The target is a DUF3768 domain-containing protein from Hyphomicrobiales.

Target sequence: MKQADAIRRLNDQFRQTFVGGTVLTTVGVRELSDADQVAIIRAVQRFDDFHPENDPFEEHDFGAFDHDGTRYFWKIDYYDLDLRHRSKDPADPAFTMHVLTIMRADEY

Starting antibody Fv, numbered sequentially along each chain: VH: QVQLVQSGAEVKKPGASVKVSCKAFGYGIYMADNHWVRQAPGQGLEWVGWIDKDDGETNYAQKFQGRVTMTRDTSISTAYMELSRLRSDDTAVYYCARDTNSSFYLWIWGQGTMVTVSS VL: DIQMTQSPSSVSASVGDRVTIACRASESISDDLNWYQQRPGKAPQLLIYAASPLLSGVPSRFSGSGSGTDFTLTINSLQPEDFATYYCQQEESYPLTFGGGTKLEIK

The predicted pose of the binder on its target:
């Protein structure tokens, strides 16, 4: 489906560049040293471990990775521009705010 | 891999209430809205409603308005459906299911909970 | 509410046959149409979303087509594991609604 391809392209561009949306970190990430936070951010930006079990719709909207013995998640959520409801058109950035959240897995 | 595990079968009398739980394992409860779908014996699938992952708002099919309440407890990754004033035609398997971030593709389903309503 | 009508309600077929199942919406749902397979005693499983794409892991003998109000699910070269009940579901508007189902039985 072309919509899934469009969603994936926007998600990859946003995740890799942090442009086109809002990036959030949770307490489990913010409590780390500056060096660890930078390493985690870089791991998210270069993440490429997508497969059918974690990405069945090929939208590239979620991933998990290990850093220094601890598991972290990242995810992208799609909101309307008011940030109150899920977007009805996640492939159209004119109507969608993309929110990338980076978290320790046990905060999820 | 996400897994939904539901509470066990229930036998109820007419007029009672039932509360079914659905616990998510994996990256579950925060990624997708939780839906409830029922299936009477030998019949098709019927959507009951859903609860929004972000704000906990609910949307119920009209026939269940006033009798169904859907809630969630994010601290234990569990969604609930409570159906009150039960009647015999509420006898069904009740499934919880999860959609996706982008659409209502119900791609992950719980094993189902049989609710039997009989005198 | 958008009503979903499936036909036929049941079909008998042999291993190796080609089967087509139809689903009609009471109003346009664009391509917001999903197909599920339900084996006896099991929860439904998503096969096809957005009218035609296959969920990862679904065999290529399944295909979906259509848009607007008329949709089809086709199974090429039926296998023993395909004997199940199939449901369409629209996601254009609340409430989400399912077709009545099509039971596929071995001949």
């Amino acid at each position: 489906m072309k919509q899934a391809d469009a969603i994936r392209r926007l998600n990859d561009q946003f995740r890799q560049t942090f442009v086109g949306g809002t990036v959030l970190t949770t307490v489990g990430v913010r409590e780390l040293s500056d060096a660890d936070q930078v390493a985690i951010i870089r791991a998210v930006q270069r993440f490429d471990d997508f497969h059918p079990e974690n990405d069945p719709f090929e939208e590239h909207d979620f991933g998990a990775f290990d850093h220094d013995g601890t598991r972290y998640f990242w995810k992208i959520d799609y909101y309307d521009l008011d940030l109150r409801h899920r977007s009805k058109d996640p492939a159209d950035p004119a109507f969608t705010m993309h929110v990338l959240t980076i978290m320790r897995a046990d905060e999820y | 891999q996400v897994q939904l595990v539901q509470s066990g079968a229930e036998v109820k009398k007419p007029g009672a209430s039932v509360k079914v739980s659905c616990k998510a394992f994996g990256y579950g409860i925060y990624m997708a809205d939780n839906h409830w779908v029922r299936q009477a014996p030998g019949q098709g699938l019927e959507w009951v409603g859903w609860i929004d992952k972000d704000d906990g708002e609910t949307n119920y099919a009209q026939k269940f308005q006033g009798r169904v309440t859907m809630t969630r407890d994010t601290s234990i990754s569990t969604a609930y459906m409570e159906l009150s004033r039960l009647r015999s035609d509420d006898t069904a398997v009740y499934y919880c299911a999860r959609d996706t971030n982008s659409s209502f593709y119900l791609w992950i389903w719980g094993q189902g909970t049989m609710v039997t309503v009989s005198s | 509410d958008i009503q979903m009508t499936q036909s036929p309600s049941s079909v008998s077929a042999s291993v190796g046959d080609r089967v087509t199942i139809a689903c009609r919406a009471s109003e346009s749902i664009s391509d917001d149409l999903n197909w599920y397979q339900q084996r006896p005693g099991k929860a439904p499983q998503l096969l096809i979303y957005a009218a035609s794409p296959l969920l990862s892991g679904v065999p290529s003998r399944f295909s979906g087509s259509g848009s607007g109000t008329d949709f089809t699910l086709t199974i090429n070269s039926l296998q023993p594991e395909d004997f199940a009940t199939y449901y369409c579901q629209q996601e254009e508007s609340y409430p989400l609604t399912f077709g009545g189902g099509t039971k596929l039985e071995i001949k």

All structures and binding changes here are computed predictions, not laboratory measurements.

Which way does heavy-chain A32Y shift affinity for the target?

Result: Predicted affinity rises, and this mutant becomes the incumbent, the design to beat. Ala32 in CDR-H1 has no steady contact, whereas tyrosine reaches the target's Lys75, whose long side chain can lie against an aromatic ring. The pose also shifts: heavy-chain Tyr30 meets target Met103 and heavy-chain Met31 gains a backbone hydrogen bond to Lys75, while CDR-H3 loses some contact with target Arg86. The benefit may therefore extend beyond the ring itself.

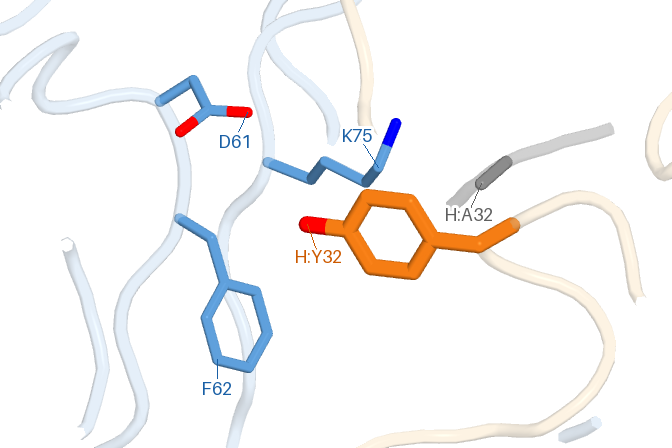
Heavy-chain A32Y near target Asp61, Phe62 and Lys75, with the old side chain gray, the new one orange and target residues blue. Each close-up shows one of several predicted models, with close polar atoms joined by dashes; the description keeps to bonds found in a majority of the models.

Do heavy-chain Y30I, D33Y and W107K together make the antibody stick better?

Result: No, predicted binding is far worse, and the incumbent stays. Beforehand, CDR-H1 Tyr30 touches target Met103 and Tyr108, CDR-H1 Asp33 forms a salt bridge with target Arg86, and CDR-H3 Trp107 covers target Glu53, Asn54, Pro56 and Phe57. The mutant cannot be placed reliably on the target, so its contacts are unknown, and no single substitution can take the blame.

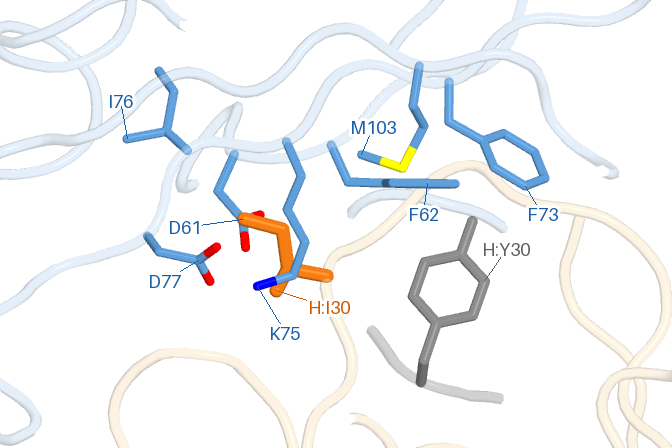
Heavy-chain Y30I, with the mutant laid onto the earlier pose, near target residues including Phe62, Lys75 and Met103.

Would heavy-chain D33G be worth keeping for binding purposes?

Result: Not especially; modelled binding barely changes, so Asp33 stays. Glycine gives up the salt bridge and only grazes target Arg86. Heavy-chain Asp52 pairs with that arginine instead, which may compensate.

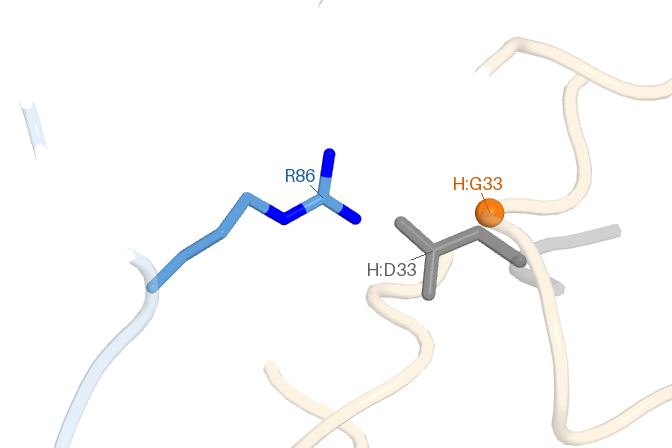
Heavy-chain D33G beside target Arg86.

Is heavy-chain Y27L favourable or unfavourable for binding?

Result: It is predicted to be unfavourable and is dropped. Tyr27 in CDR-H1 rests against target Phe62, while leucine merely brushes target Arg71. The pose shifts, and heavy-chain Tyr30 and Tyr32 lose their respective contacts with target Met103 and Lys75, though new contacts form elsewhere. The aromatic pairing plausibly helps seat the whole loop.

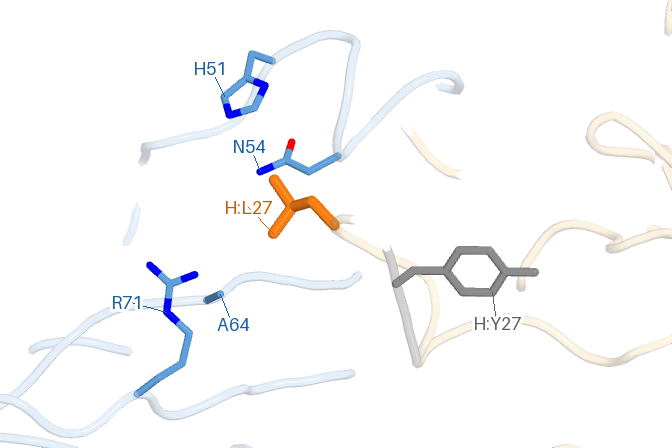
Heavy-chain Y27L, with the old binder laid onto the new pose, near target His51, Asn54, Ala64 and Arg71.

How does light-chain L55V affect recognition of the target?

Result: Predicted recognition is essentially the same, and Leu55 remains. This CDR-L2 leucine touches target Pro56 and Phe57, while the shorter valine reaches only Phe57. A smaller hydrophobic side chain seems sufficient here.

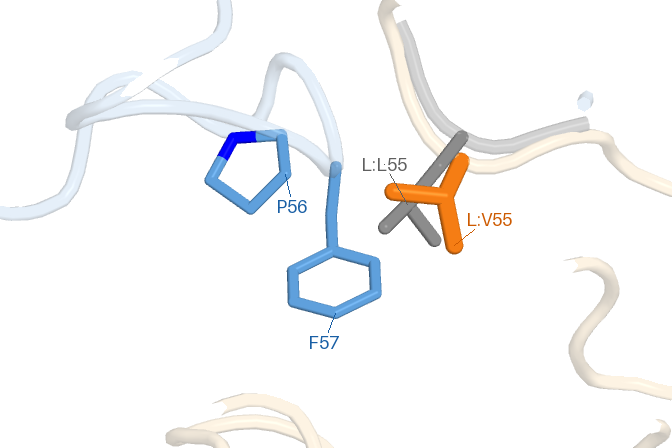
Light-chain L55V beside target Pro56 and Phe57.

In which direction does heavy-chain D99E move affinity?

Result: Neither; computed affinity is about level, and the incumbent stands. Both aspartate and glutamate at this CDR-H3 position form a salt bridge with target Arg86, suggesting that the flexible charge pair can accommodate the extra length.

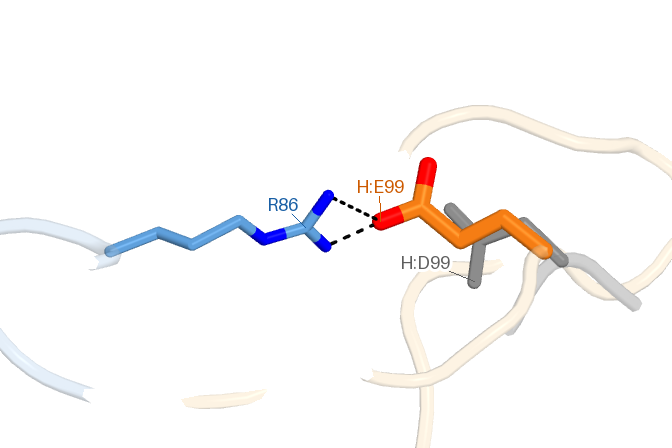
Heavy-chain D99E beside target Arg86.

Does heavy-chain D54A give the antibody a better grip?

Result: No, it weakens predicted binding and is set aside. Asp54 in CDR-H2 sits against target Tyr79 and hydrogen-bonds to it. Alanine's side chain cannot accept that bond and makes no lasting contact, which probably explains the decline. Heavy-chain Tyr30 also loses touch with target Met103.

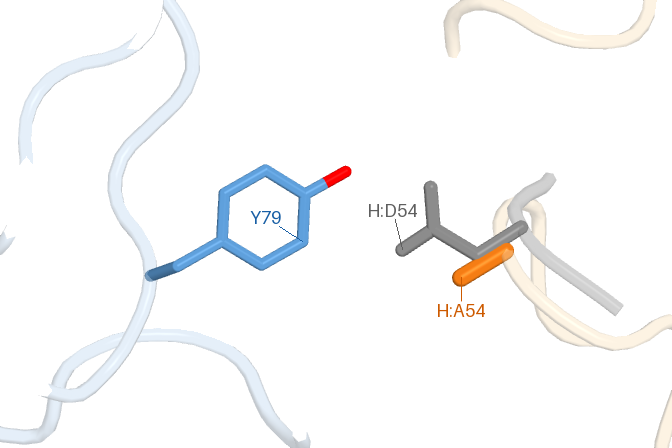
Heavy-chain D54A beside target Tyr79.

Are heavy-chain T100S and F104D, together with light-chain P53D, worth adopting?

Result: Yes, modelled binding improves, and all three join the incumbent. In CDR-H3, Ser100 keeps threonine's contact with target Phe57, and Asp104 forms a salt bridge with target Arg86, which phenylalanine hardly reaches. In CDR-L2, Asp53 meets target Lys2, where proline has no steady partner. The new salt bridge is an attractive explanation, but no mutant tests it alone.

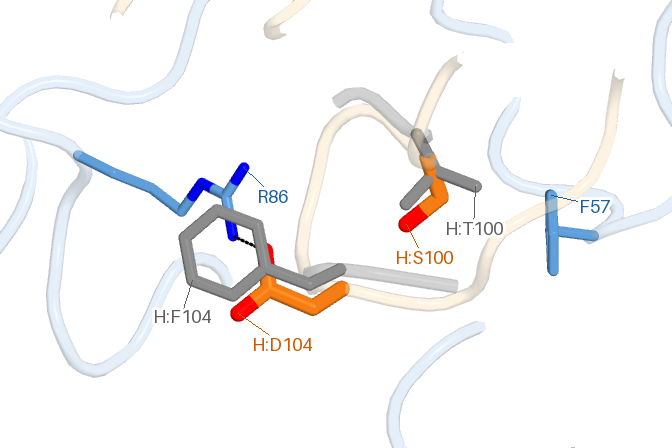
Heavy-chain T100S and F104D with target Phe57 and Arg86.

Does heavy-chain S100M count as favourable or unfavourable?

Result: Unfavourable in the prediction, so Ser100 stays. Both side chains touch target Phe57, so that contact alone does not explain the difference. Heavy-chain Asn101 loses its packing against target Asp61, and both Asp52 and the like-charged Lys53 of the heavy chain approach target Arg86. Methionine may be too bulky for a site that accepts serine and threonine.

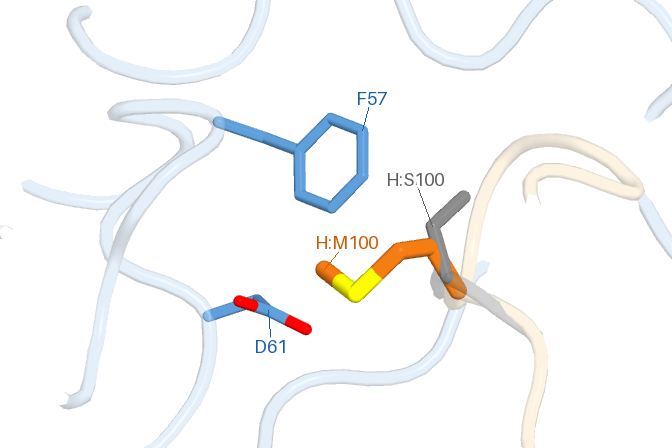
Heavy-chain S100M near target Phe57 and Asp61.

What does heavy-chain W107Y do to recognition?

Result: Predicted recognition suffers, and the incumbent keeps Trp107. Tryptophan spreads across target Glu53, Asn54, Pro56 and Phe57. Tyrosine retains the latter two and hydrogen-bonds to the Glu53 backbone, but that bond apparently cannot replace the broad surface of the larger ring system.

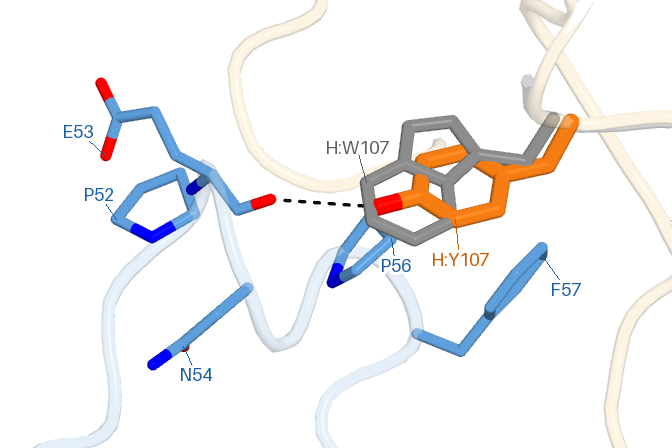
Heavy-chain W107Y with target Pro52, Glu53, Asn54, Pro56 and Phe57.

Does heavy-chain Y105S send affinity up or down?

Result: Up; affinity is expected to rise, and this mutant becomes the incumbent. Tyrosine and serine at this CDR-H3 position both contact target Phe57, but light-chain Ser56 now also meets target Glu58. Removing bulk may let the light chain settle closer to this target loop.

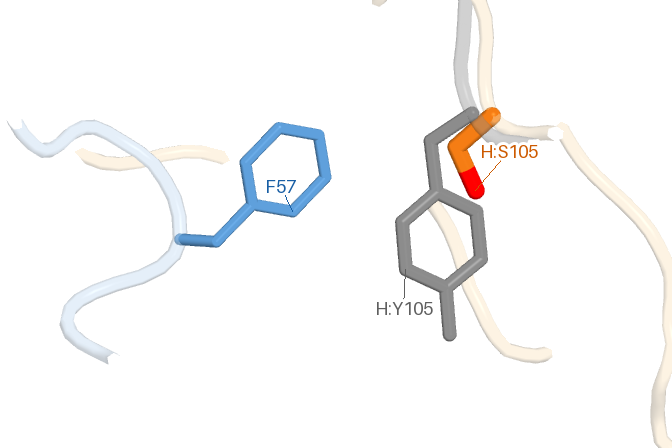
Heavy-chain Y105S beside target Phe57.

Does the antibody hold on better with heavy-chain Y32Q?

Result: No, computed binding is far worse, and Tyr32 is retained. In the incumbent, this tyrosine lies against target Lys75 and also hydrogen-bonds to target Asp61. Glutamine only skims target Lys75 and Arg86, and CDR-H2 loses some contact with target Tyr79. Since alanine also trails tyrosine, the site seems to favour a rigid ring with a polar tip.

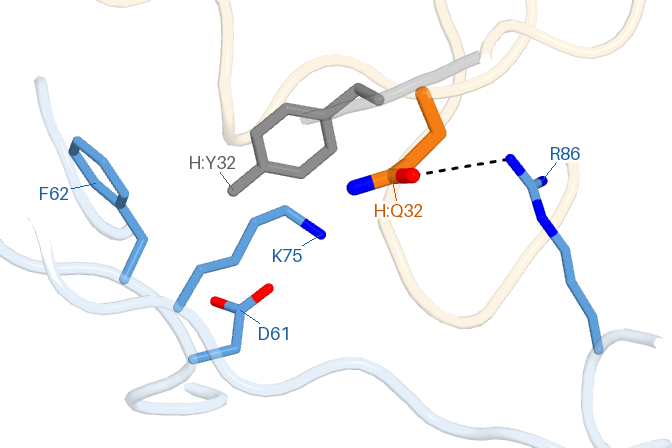
Heavy-chain Y32Q among target Asp61, Phe62, Lys75 and Arg86.

Would light-chain S56K earn its place in the design?

Result: Not especially; predicted binding hardly moves, and the substitution is left out. Ser56 in CDR-L2 touches target Pro52, Pro56 and Glu58, with a backbone-to-backbone hydrogen bond to Pro56. Lysine preserves all this and adds a salt bridge to Glu58. The cost of drawing charges out of water may offset that gain.

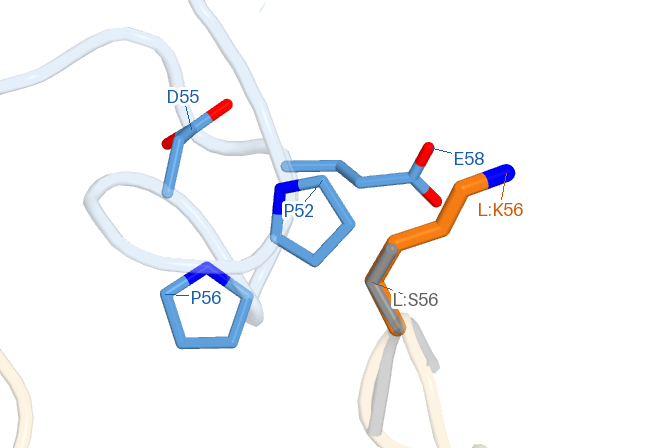
Light-chain S56K near target Pro52, Asp55, Pro56 and Glu58.

Is light-chain S56R a help or a hindrance to binding?

Result: Neither; it is predicted to be neutral, so Ser56 stays. Arginine keeps serine's contacts, reaches target His51, forms salt bridges with target Asp55 and Glu58, and hydrogen-bonds to the Asp55 backbone. The richer contacts do not explain the flat outcome. Perhaps what matters is the backbone bond and packing shared by serine, lysine and arginine.

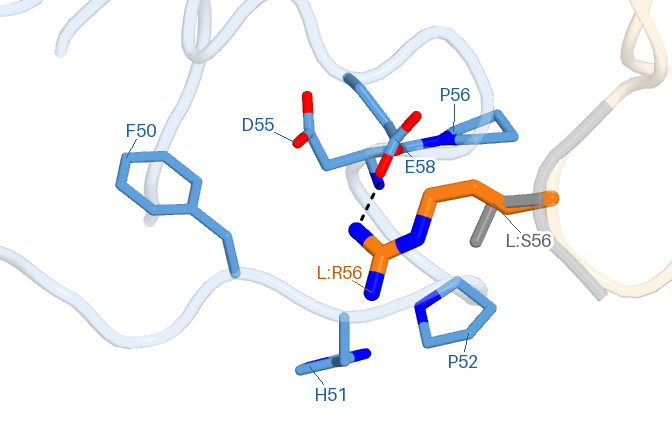
Light-chain S56R near target residues including His51, Asp55, Pro56 and Glu58.

How well is the target recognised after heavy-chain M31V?

Result: Modelled recognition suffers badly, and the incumbent is unchanged. Met31 in CDR-H1 nestles against target Phe62, Phe73 and Lys75, and its backbone hydrogen-bonds to Lys75. Valine keeps only the packing with Lys75, and heavy-chain Lys53 and Trp107 lose contacts too. A short, branched side chain probably cannot reach the aromatic patch that flexible methionine fills.

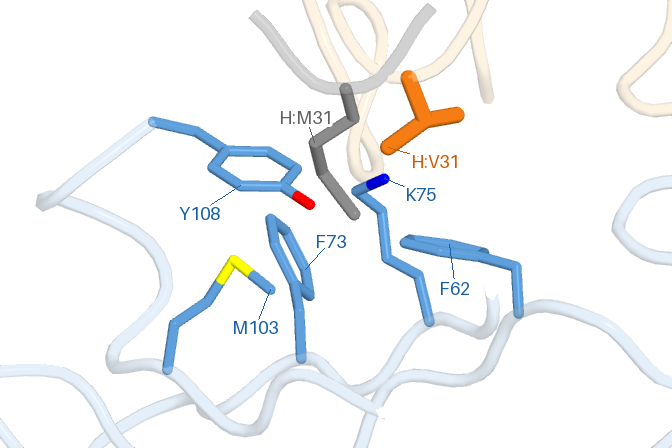
Heavy-chain M31V among target Phe62, Phe73, Lys75, Met103 and Tyr108.

The best design overall carries heavy-chain A32Y, T100S, F104D and Y105S with light-chain P53D. Its interface is confidently modelled, and its predicted binding is far better than that of the starting antibody.

Final sequence: VH: QVQLVQSGAEVKKPGASVKVSCKAFGYGIYMYDNHWVRQAPGQGLEWVGWIDKDDGETNYAQKFQGRVTMTRDTSISTAYMELSRLRSDDTAVYYCARDSNSSDSLWIWGQGTMVTVSS VL: DIQMTQSPSSVSASVGDRVTIACRASESISDDLNWYQQRPGKAPQLLIYAASDLLSGVPSRFSGSGSGTDFTLTINSLQPEDFATYYCQQEESYPLTFGGGTKLEIK

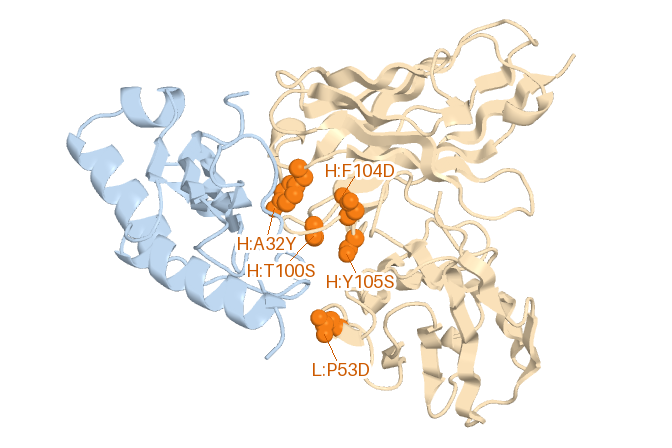
The final complex, with the target pale blue, the antibody pale orange and side chains that differ from the start as orange spheres.

For this target, the predictions favour aromatic and long hydrophobic side chains in CDR-H1: Tyr27 against target Phe62, Met31 reaching target Phe62 and Phe73, and Tyr32 spanning target Lys75 and Asp61. They also favour a hydrogen-bond acceptor, heavy-chain Asp54, opposite target Tyr79. The target loop around Phe57 is best served by a broad tryptophan at heavy-chain 107, with small residues at heavy-chain 100 and 105.

Target Arg86 pairs with acidic residues at heavy-chain 33, 99 and 104, although the first looks dispensable and the second tolerates glutamate. Light-chain 55 and 56 are forgiving, and extra salt bridges from 56 bring no predicted gain. The changes to avoid are trimming heavy-chain Tyr27, Asp54 or Trp107, putting a long side chain at heavy-chain 100 and, above all, giving up the reach of heavy-chain Met31 or the ring of heavy-chain Tyr32.